# Designing a Nanobody Against a MarR Family Regulator

## The target and its site

The target was a MarR family transcriptional regulator from the bacterium *Ligaoa zhengdingensis*; the sequence shown may be one domain of it. Proteins of this family typically bind DNA as dimers.

Target sequence: MQDQTEKLVEDLIINFSDMRRQHMSRHASREQCLWEGERAVMFCVHSAGPAGMRATDIAQALNVAAPTITPVLNRLQAKGFVSRGNDERDRRIIMVSLTERGEEVLHQCMEHHRGEVRGLVDYLGEQEAQNLLRIMEKVKDYYSRVYKR

The binder was a nanobody, a single antibody domain that contacts its target mainly through three loops, CDR1, CDR2 and CDR3.

Starting nanobody: QVQLQESGGGLVQAGGSLRLSCAASGRTDSIFLIGWFRQAPGKEREFVAAILLTGDTTYDADSVKGRFAISRDNAKNTVYLQMNSLKPEDTAVYYCAAYELVYFGGGAYISRYWGQGTQVTVSS

Computed backbone of the complex, before any changes:
Amino acid sequence: MQDQTEKLVEDLIINFSDMRRQHMSRHASREQCLWEGERAVMFCVHSAGPAGMRATDIAQALNVAAPTITPVLNRLQAKGFVSRGNDERDRRIIMVSLTERGEEVLHQCMEHHRGEVRGLVDYLGEQEAQNLLRIMEKVKDYYSRVYKR
Amino acid sequence: QVQLQESGGGLVQAGGSLRLSCAASGRTDSIFLIGWFRQAPGKEREFVAAILLTGDTTYDADSVKGRFAISRDNAKNTVYLQMNSLKPEDTAVYYCAAYELVYFGGGAYISRYWGQGTQVTVSS
């Protein structure tokens, strides 16, 4: 039993590493590719509507310290995907909004991801895809307990 | 595993008021933002208002500013949209959306959940 568990652990580690490596290679070579952190920041800004989101609220929403967000915002701004400005009503507030190009890139990334998932569902078939969903929900539950704030 | 249930929609005369409710249930402790969208027939779903659950900051669309107010009841995991001075152009299906932060495989991901929607009809 213990040897079987350790073998399974090793196999899962190898498979997760392989999938992550393939995923990163594709993202590094495409303008449409957003790193998970970049996508999370952009989607977070998108969730607050077209006027954008306060920089401090982005950090709170993503449960990270403000210094962690700043490099991501700098990179996104340098890519032309976000802009930063002061709130009209309170100039001390830094608002982050998606540029027209940023909205387009986020949309394309989401549609591309949807297409990839559809291809996986078609390949697995409905029964296996449903099994995968069930297992993934259990994995999400496990990690939410481990990463509680 | 997040479920959203909207309520409070209906038929109202122009100038009237309605209060929509969005009750969240299931795994809700990682939800960071709840918002309202609306979709009129033949149009794209559009943002109306949102509330950040960690700090009560609110965001609203210019088209509803000053007329709609979003708020929450922490004890009931419920978010409200108070709609005042309603106009015929506010007629739409109103959807609640919840945004969950999920950590997986060393990355942070955001999942979005939709409710089934509640009809608001404003007669002239």

Residues were numbered sequentially along each chain as shown, not by an antibody scheme. All structures and outcomes here were computed by a model that scores predicted interfaces; nothing was measured.

The starting nanobody sat on a surface of helices and a connecting loop. The target's Phe43, Cys44, Ala61 and Leu62 offered apolar contact, Ala48 to Arg54 formed an edge, and Asp57 supplied a negative charge. Each variant below was built on the best design so far, the parent.

## The far end of CDR3

The first variant carried two CDR3 mutations, alanine 108 to leucine and isoleucine 110 to proline. Ala108 had only grazed the target's Glu36 and Ala40, while Ile110 had packed against its Ala40, Phe43, Cys44 and Leu62. The target bound by this variant was predicted to associate more readily than with the starting design, so both mutations entered the new parent. Leu108 packed on Glu36, and its backbone hydrogen-bonded to Glu36 and Arg39. Pro110 packed on Arg39, Phe43 and Met110. Leucine's larger apolar surface may have helped, but the two changes were never separated.

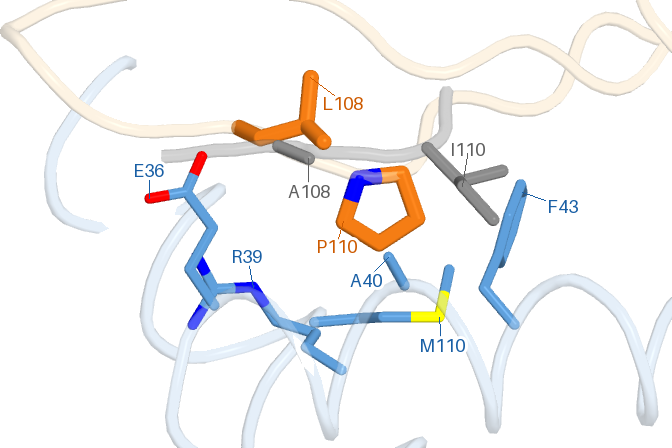
Isoleucine 110 to proline and alanine 108 to leucine, old side chains gray and new ones orange, with the target's Glu36, Arg39, Ala40, Phe43 and Met110 in blue; the old binder is laid onto the new pose. Throughout, dashed lines are the polar contacts of just the one model drawn; the description keeps to bonds found in a majority of the models.

## Across the three CDRs

The next variant combined arginine 27 to tyrosine in CDR1, alanine 50 to serine in CDR2 and tyrosine 99 to leucine in CDR3. Arg27 had formed a salt bridge with the target's Glu137, Ala50 had lightly touched Ser47, and Tyr99 had packed on Phe43 and Ser47. Set against the parent, the variant was predicted to underperform by a wide margin, and the parent stayed. The model gave no dependable pose, so there were no new contacts to read and no way to assign the loss to one mutation.

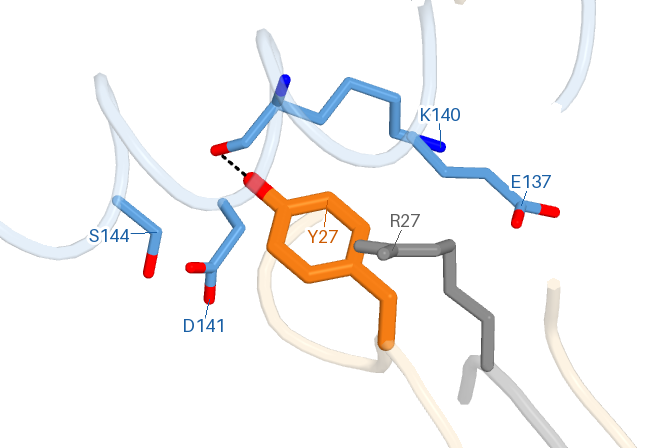
Arginine 27 to tyrosine, with the target's Glu137, Lys140, Asp141 and Ser144.

Another variant joined tyrosine 59 to tryptophan in CDR2 with tyrosine 99 to methionine and glutamate 100 to tyrosine in CDR3. Tyr59 had packed on the target's Ala48 and Met53 and hydrogen-bonded to Asp57 and the backbone of Arg54; Glu100 had merely brushed Phe43. Owing to the three mutations together, the complex was predicted to weaken greatly, and the parent was kept. Trp59 still packed on Ala48 and Met53, and now on Asp57, but its only hydrogen bond went to the backbone of Gly52. Met99 and Tyr100 kept the contacts of their predecessors. The lost hydrogen bond to charged Asp57 may have been part of the cost.

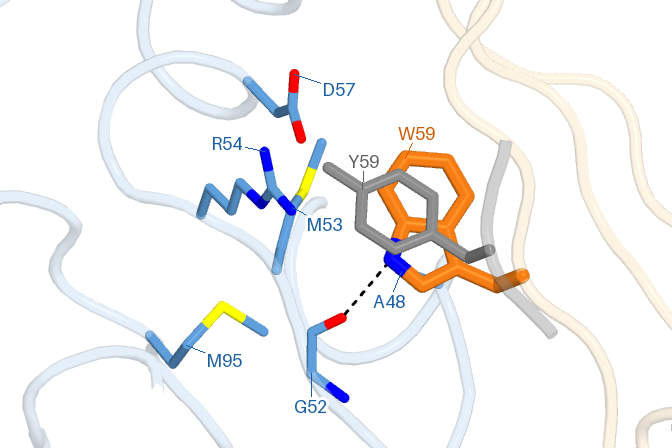
Tyrosine 59 to tryptophan, with the target's Ala48, Gly52, Met53, Arg54, Asp57 and Met95.

Then came leucine 33 to proline in CDR1, threonine 57 to serine in CDR2 and tyrosine 109 to isoleucine in CDR3. Leu33 had packed on the target's Ser47, Thr57 had packed on and hydrogen-bonded to Asp57, and Tyr109 had packed on His113. The target bound by this variant was predicted to associate far less readily than with the parent, which was retained. Yet Pro33 and Ile109 kept their contacts, and Ser57 kept its hydrogen bond, losing only the packing. These contacts do not explain so large a drop; proline's rigidity may have disturbed CDR1.

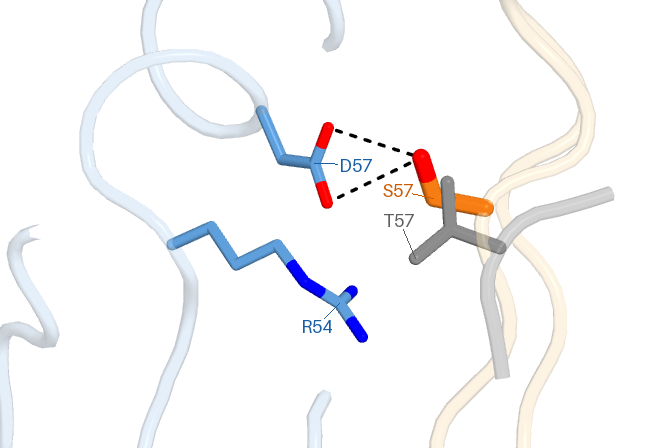
Threonine 57 to serine, with the target's Arg54 and Asp57.

## CDR2 beside Asp57

The following variant changed threonine 57 to asparagine, glycine 107 to asparagine and tyrosine 109 to phenylalanine. Thr57 and Tyr109 had the roles just described, and Gly107, in CDR3, had barely met the target's His23 and Glu36. Set against the parent, it was predicted to perform about equally, and it was not carried forward. Asn57 still packed on and hydrogen-bonded to Asp57, Asn107 gained a hydrogen bond and packing with His23, and Phe109 still packed on His113. Asparagine's polar side chain probably stood in for threonine's hydroxyl.

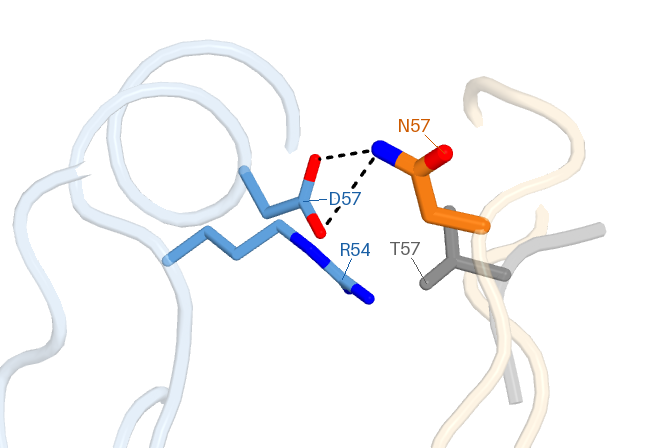
Threonine 57 to asparagine, with the target's Arg54 and Asp57.

Serine returned at position 57 alongside tyrosine 109 to serine and arginine 112 to glutamate, both in CDR3. Arg112 had made only slight contact with the target's Phe43 and His46. Even with these three mutations, the complex was predicted to stay about as strong as before, and the parent remained. Ser57 held its hydrogen bond to Asp57, Ser109 formed one to His113, and Glu112 packed on Phe43. Keeping a hydroxyl near Asp57 may be why position 57 took the change quietly.

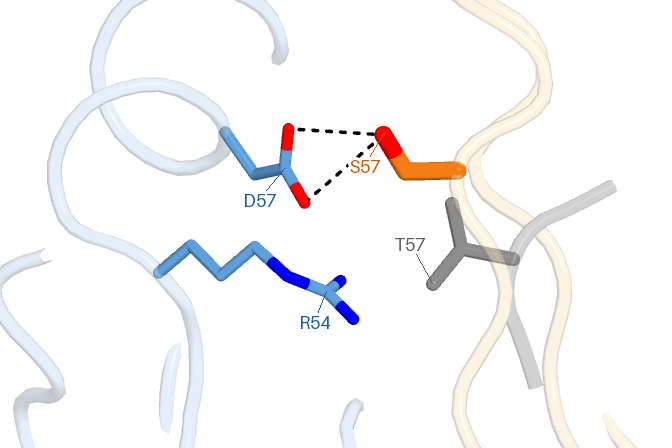
Threonine 57 to serine in this variant, with the target's Arg54 and Asp57.

Threonine 57 to serine was next paired with isoleucine 34 to methionine in CDR1 and threonine 54 to isoleucine in CDR2. Ile34 had no steady target contact, and Thr54 barely reached the target's Gln60. The target bound by this variant was predicted to associate about as readily as with the parent, which was kept. Met34 again touched nothing steadily, Ile54 still only skimmed Gln60, and Ser57 kept its hydrogen bond. Positions with so little contact plausibly had little to lose.

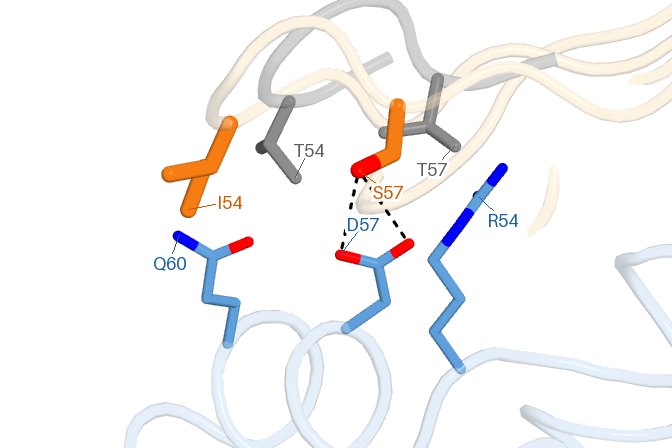
Threonine 57 to serine and threonine 54 to isoleucine, with the target's Arg54, Asp57 and Gln60.

## The central patch and its rim

Leucine 33 to histidine was tried with glycine 106 to leucine and tyrosine 109 to valine. Leu33 had packed on the target's Ser47, Gly106 had lightly touched Arg20, His23 and Glu36, and Tyr109 had packed on His113. Set against the parent, the variant was predicted to underperform, and it was dropped. His33 hydrogen-bonded to Ser47 and packed on Ser47 and Ala48, while the backbone of Leu106 hydrogen-bonded to His23. Val109 only grazed His113. On balance the contacts had grown, so they do not account for the decline.

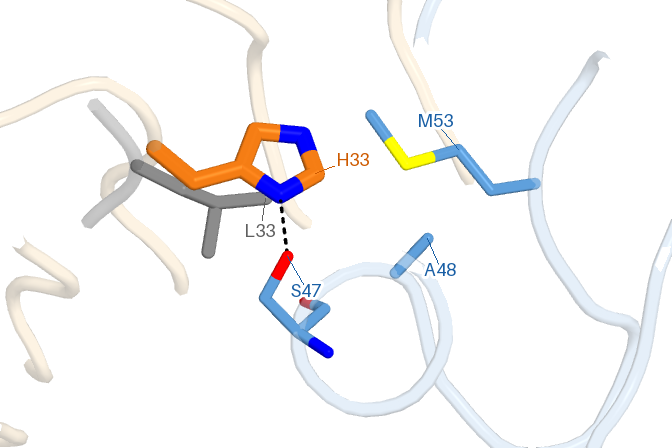
Leucine 33 to histidine, with the target's Ser47, Ala48 and Met53.

The next set was phenylalanine 32 to tryptophan in CDR1, with tyrosine 99 to arginine and glycine 107 to alanine in CDR3. Phe32 had packed on the target's Phe43, Cys44, Ser47 and Ala61, and Tyr99 on Phe43 and Ser47. Owing to the combined mutations, the complex was predicted to weaken severely, and the parent stood. No reliable pose emerged. A charged arginine suits the apolar face of Phe43 poorly, though the bulkier Trp32 could equally be at fault.

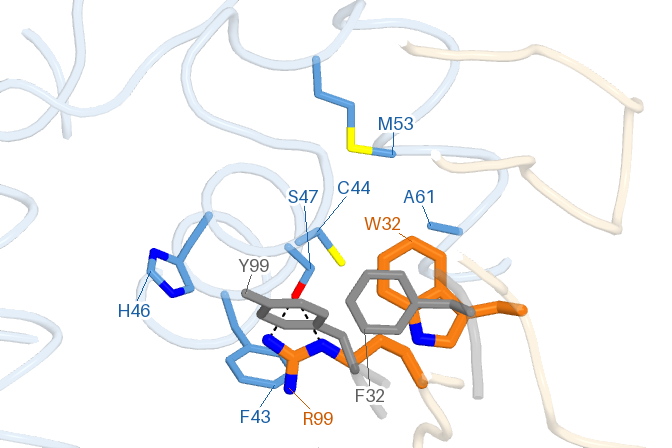
Phenylalanine 32 to tryptophan and tyrosine 99 to arginine, with the target's Phe43, Cys44, His46, Ser47, Met53 and Ala61.

Arginine 27 to asparagine, threonine 54 to glutamate and tyrosine 59 to glutamate followed. Arg27 had paired with the target's Glu137, Thr54 had skimmed Gln60, and Tyr59 had joined packing on Ala48 and Met53 to hydrogen bonds with Asp57 and the Arg54 backbone. The target bound by this variant was predicted to associate far less readily than with the parent, which was retained. The model could not place the variant with confidence. Glutamate at 59 would probably have brought a second negative charge towards Asp57.

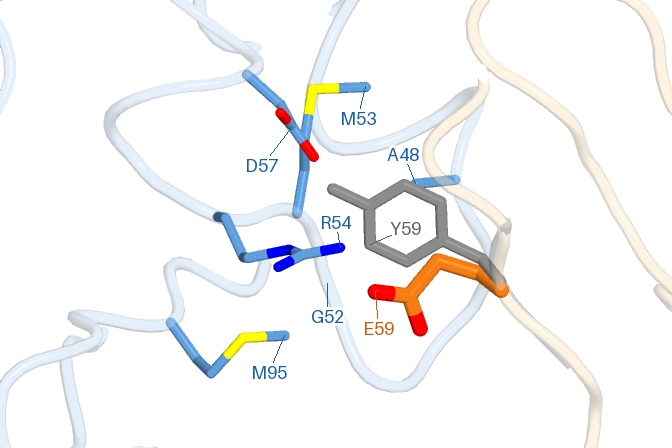
Tyrosine 59 to glutamate, laid onto the earlier design's pose, with the target's Ala48, Gly52, Met53, Arg54, Asp57 and Met95.

Tyrosine 59 to glutamine was then combined with serine 111 to phenylalanine in CDR3. Tyr59 had the same role as before, and Ser111 had only brushed the target's Phe43. Set against the parent, the pair was predicted to underperform by a wide margin and was not adopted. Again there was no trustworthy pose. Glutamine is polar but lacks the aromatic ring that had covered Ala48 and Met53, which may have mattered.

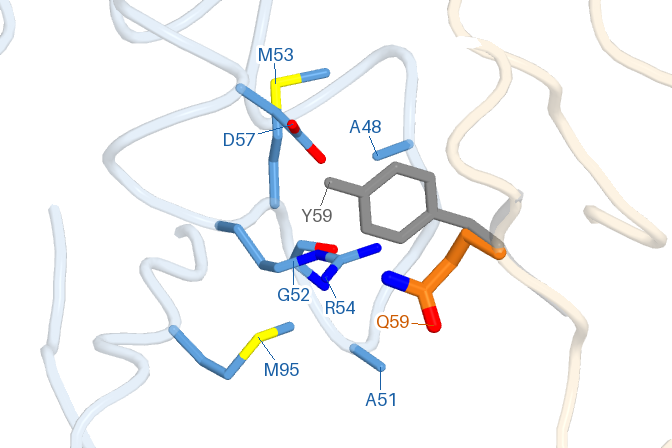
Tyrosine 59 to glutamine, laid onto the earlier design's pose, with the target's Ala48, Ala51, Gly52, Met53, Arg54, Asp57 and Met95.

## CDR2 and the CDR3 arm

The next variant brought leucine 52 to phenylalanine in CDR2, and tyrosine 103 to arginine and glycine 107 to arginine in CDR3. Leu52 had packed on the target's Asp57, Tyr103 had no steady contact, and Gly107 barely met His23 and Glu36. Owing to these mutations together, the complex was predicted to strengthen, and the variant became the parent. Phe52 packed on Met53, Asp57, Gln60 and Ala61. Arg103 hydrogen-bonded to the backbone of Leu62, and Arg107 formed a salt bridge with Glu36 and a hydrogen bond to His23. The broader contact and added charge pairing may both have contributed.

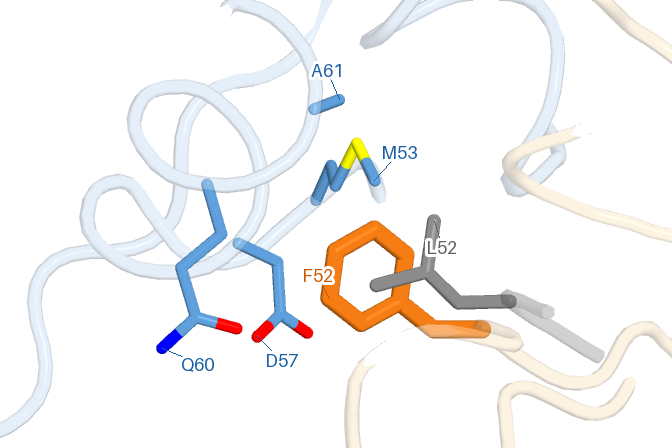
Leucine 52 to phenylalanine, with the target's Met53, Asp57, Gln60 and Ala61.

On this parent, threonine 57 to valine was joined by tyrosine 59 to phenylalanine. Thr57 had hydrogen-bonded to the target's Asp57 and packed on Arg54; Tyr59 had hydrogen-bonded to Asp57 and the Arg54 backbone while packing on Ala48, Gly52 and Met53. The target bound by this variant was predicted to associate far less readily than with the parent, which was kept. Phe59 still packed on Ala48 and Met53, but neither new residue hydrogen-bonded to Asp57. Leaving that charge without polar partners was a likely cost, though the two mutations were not separated.

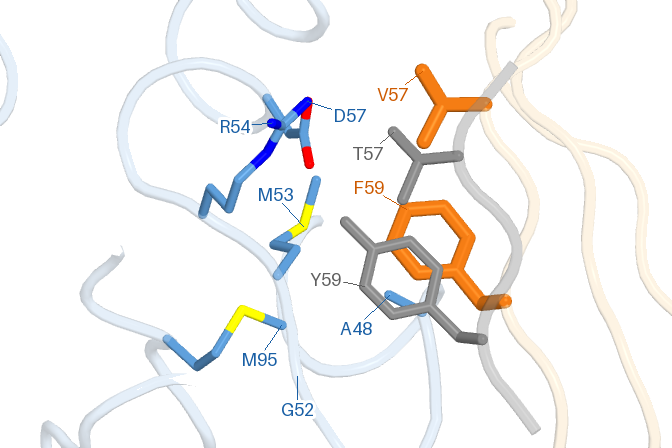
Tyrosine 59 to phenylalanine and threonine 57 to valine, with the target's Ala48, Gly52, Met53, Arg54, Asp57 and Met95.

Phenylalanine 32 to tyrosine was paired with serine 111 to proline. Phe32 had packed on the target's Phe43, Cys44, Ser47 and Ala61, while Ser111 had scarcely touched Phe43. Set against the parent, the variant was predicted to underperform by a wide margin, and the parent stayed. Without a dependable pose, the cause remained open: tyrosine's added hydroxyl may fit this largely apolar patch poorly, or proline may have upset CDR3.

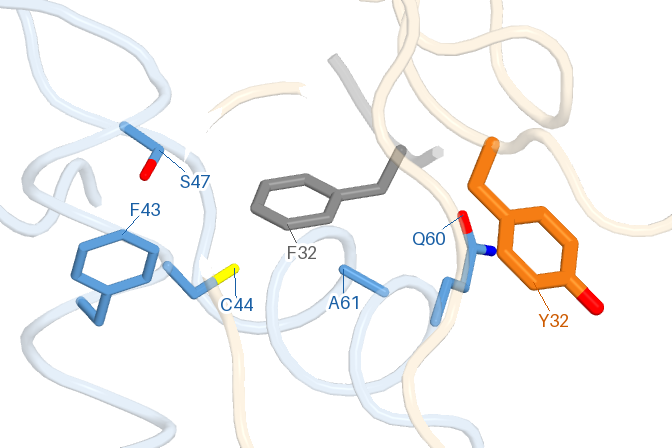
Phenylalanine 32 to tyrosine, with the target's Phe43, Cys44, Ser47, Gln60 and Ala61.

Phenylalanine 52 to leucine and arginine 107 to glycine reversed two earlier changes, accompanied by threonine 57 to serine. Phe52 had covered the target's Met53, Asp57, Gln60 and Ala61, Arg107 had engaged His23 and Glu36, and Thr57 had hydrogen-bonded to Asp57. Even with these mutations, the complex was predicted to hold about as well as before, and the parent was unchanged. Leu52 packed on Asp57 and Gln60 only, Gly107 barely touched Glu36, and Ser57 kept its hydrogen bond. Tyr59 gained a hydrogen bond to Arg54, which may have offset some of the losses.

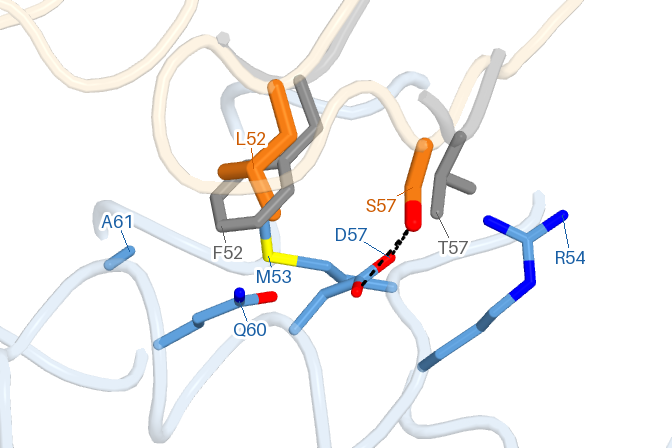
Phenylalanine 52 to leucine and threonine 57 to serine, with the target's Met53, Arg54, Asp57, Gln60 and Ala61.

## Position 33 and its surroundings

Leucine 33 to isoleucine was combined with threonine 54 to lysine and phenylalanine 104 to alanine. Leu33 had packed on the target's Ser47 and Ala48, Thr54 had skimmed Gln60, and Phe104, in CDR3, had packed on Val139 and Lys140. The target bound by this variant was predicted to associate more readily than with the parent, so all three mutations were carried forward. Ile33 kept both contacts, Lys54 lightly touched Gln60 and Ala61, and Ala104 touched nothing steadily. The Arg27 salt bridge with Glu137 also disappeared. With contacts lost overall, the interface does not explain the gain.

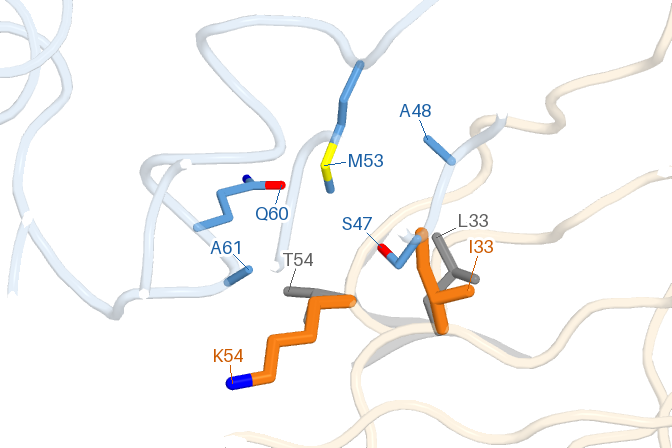
Leucine 33 to isoleucine and threonine 54 to lysine, with the target's Ser47, Ala48, Met53, Gln60 and Ala61.

Isoleucine 33 to valine, tyrosine 59 to isoleucine and tyrosine 99 to phenylalanine were then tried together. Ile33 had packed on the target's Ser47 and Ala48, and Tyr99 on Phe43 and Ser47. Tyr59 had packed on Ala48, Met53 and Met95 and hydrogen-bonded to Asp57 and the Arg54 backbone. Set against the parent, the variant was predicted to underperform by a wide margin and was rejected. The pose shifted: Val33 kept only Ser47, Ile59 kept only Ala48, and Phe32 lost Ser47 and Ala61. Phe99 held its contacts. Isoleucine cannot supply the side-chain hydrogen bonds of Tyr59, a plausible part of the loss.

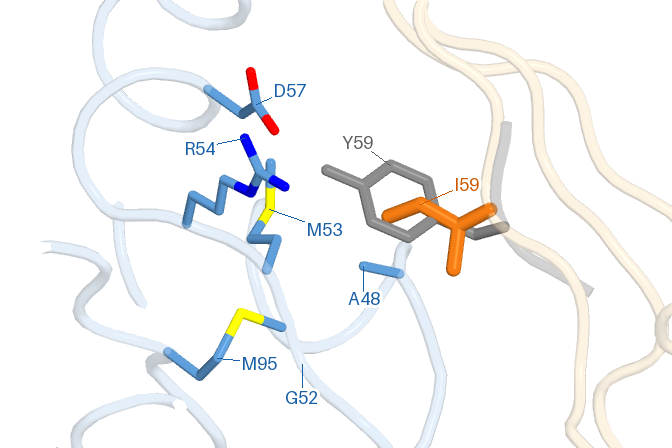
Tyrosine 59 to isoleucine, with the target's Ala48, Gly52, Met53, Arg54, Asp57 and Met95.

The best design overall was therefore the variant with Ile33, Lys54 and Ala104, which also carried Phe52, Arg103, Arg107, Leu108 and Pro110. It was predicted to bind far better than the starting nanobody.

Best design: QVQLQESGGGLVQAGGSLRLSCAASGRTDSIFIIGWFRQAPGKEREFVAAIFLKGDTTYDADSVKGRFAISRDNAKNTVYLQMNSLKPEDTAVYYCAAYELVRAGGRLYPSRYWGQGTQVTVSS

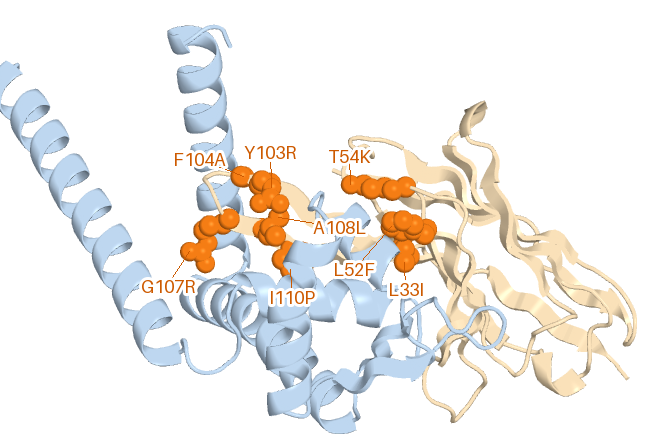
The whole final complex, target pale blue and binder pale orange, with side chains that differ from the start shown as orange spheres.

## What this target wants from a binder

The predictions favor keeping tyrosine at binder position 59, where a ring covers the target's Ala48 and Met53 while hydrogen bonds reach Asp57 and the Arg54 backbone. Tryptophan, glutamate, glutamine, phenylalanine and isoleucine all appeared in variants that fell far behind, though always with other mutations. Position 57 favors a small polar side chain: serine and asparagine could hold the bond to Asp57, whereas valine appeared in a failing pair.

Phe32 and Tyr99 cover the apolar patch around Phe43. The predictions favor leaving both alone, with the caution that their replacements were never tested singly. At position 33, leucine or isoleucine looks safest; proline, histidine and valine came only in losing sets.

Phenylalanine at 52, leucine at 108 and proline at 110 belong to the best design, as do the arginines at 103 and 107. Their separate worth is unsettled, and reverting 52 and 107 together, with serine at 57, cost little. The rim is more forgiving: position 54 accepted isoleucine or lysine, 109 accepted phenylalanine or serine, and Phe104 proved replaceable by alanine in an improved set.

What the predictions advise against is removing the polar partners of Asp57, placing negative charge beside it, or disturbing the aromatic residues over Phe43. They also warn against counting contacts alone, since one improved variant made fewer of them.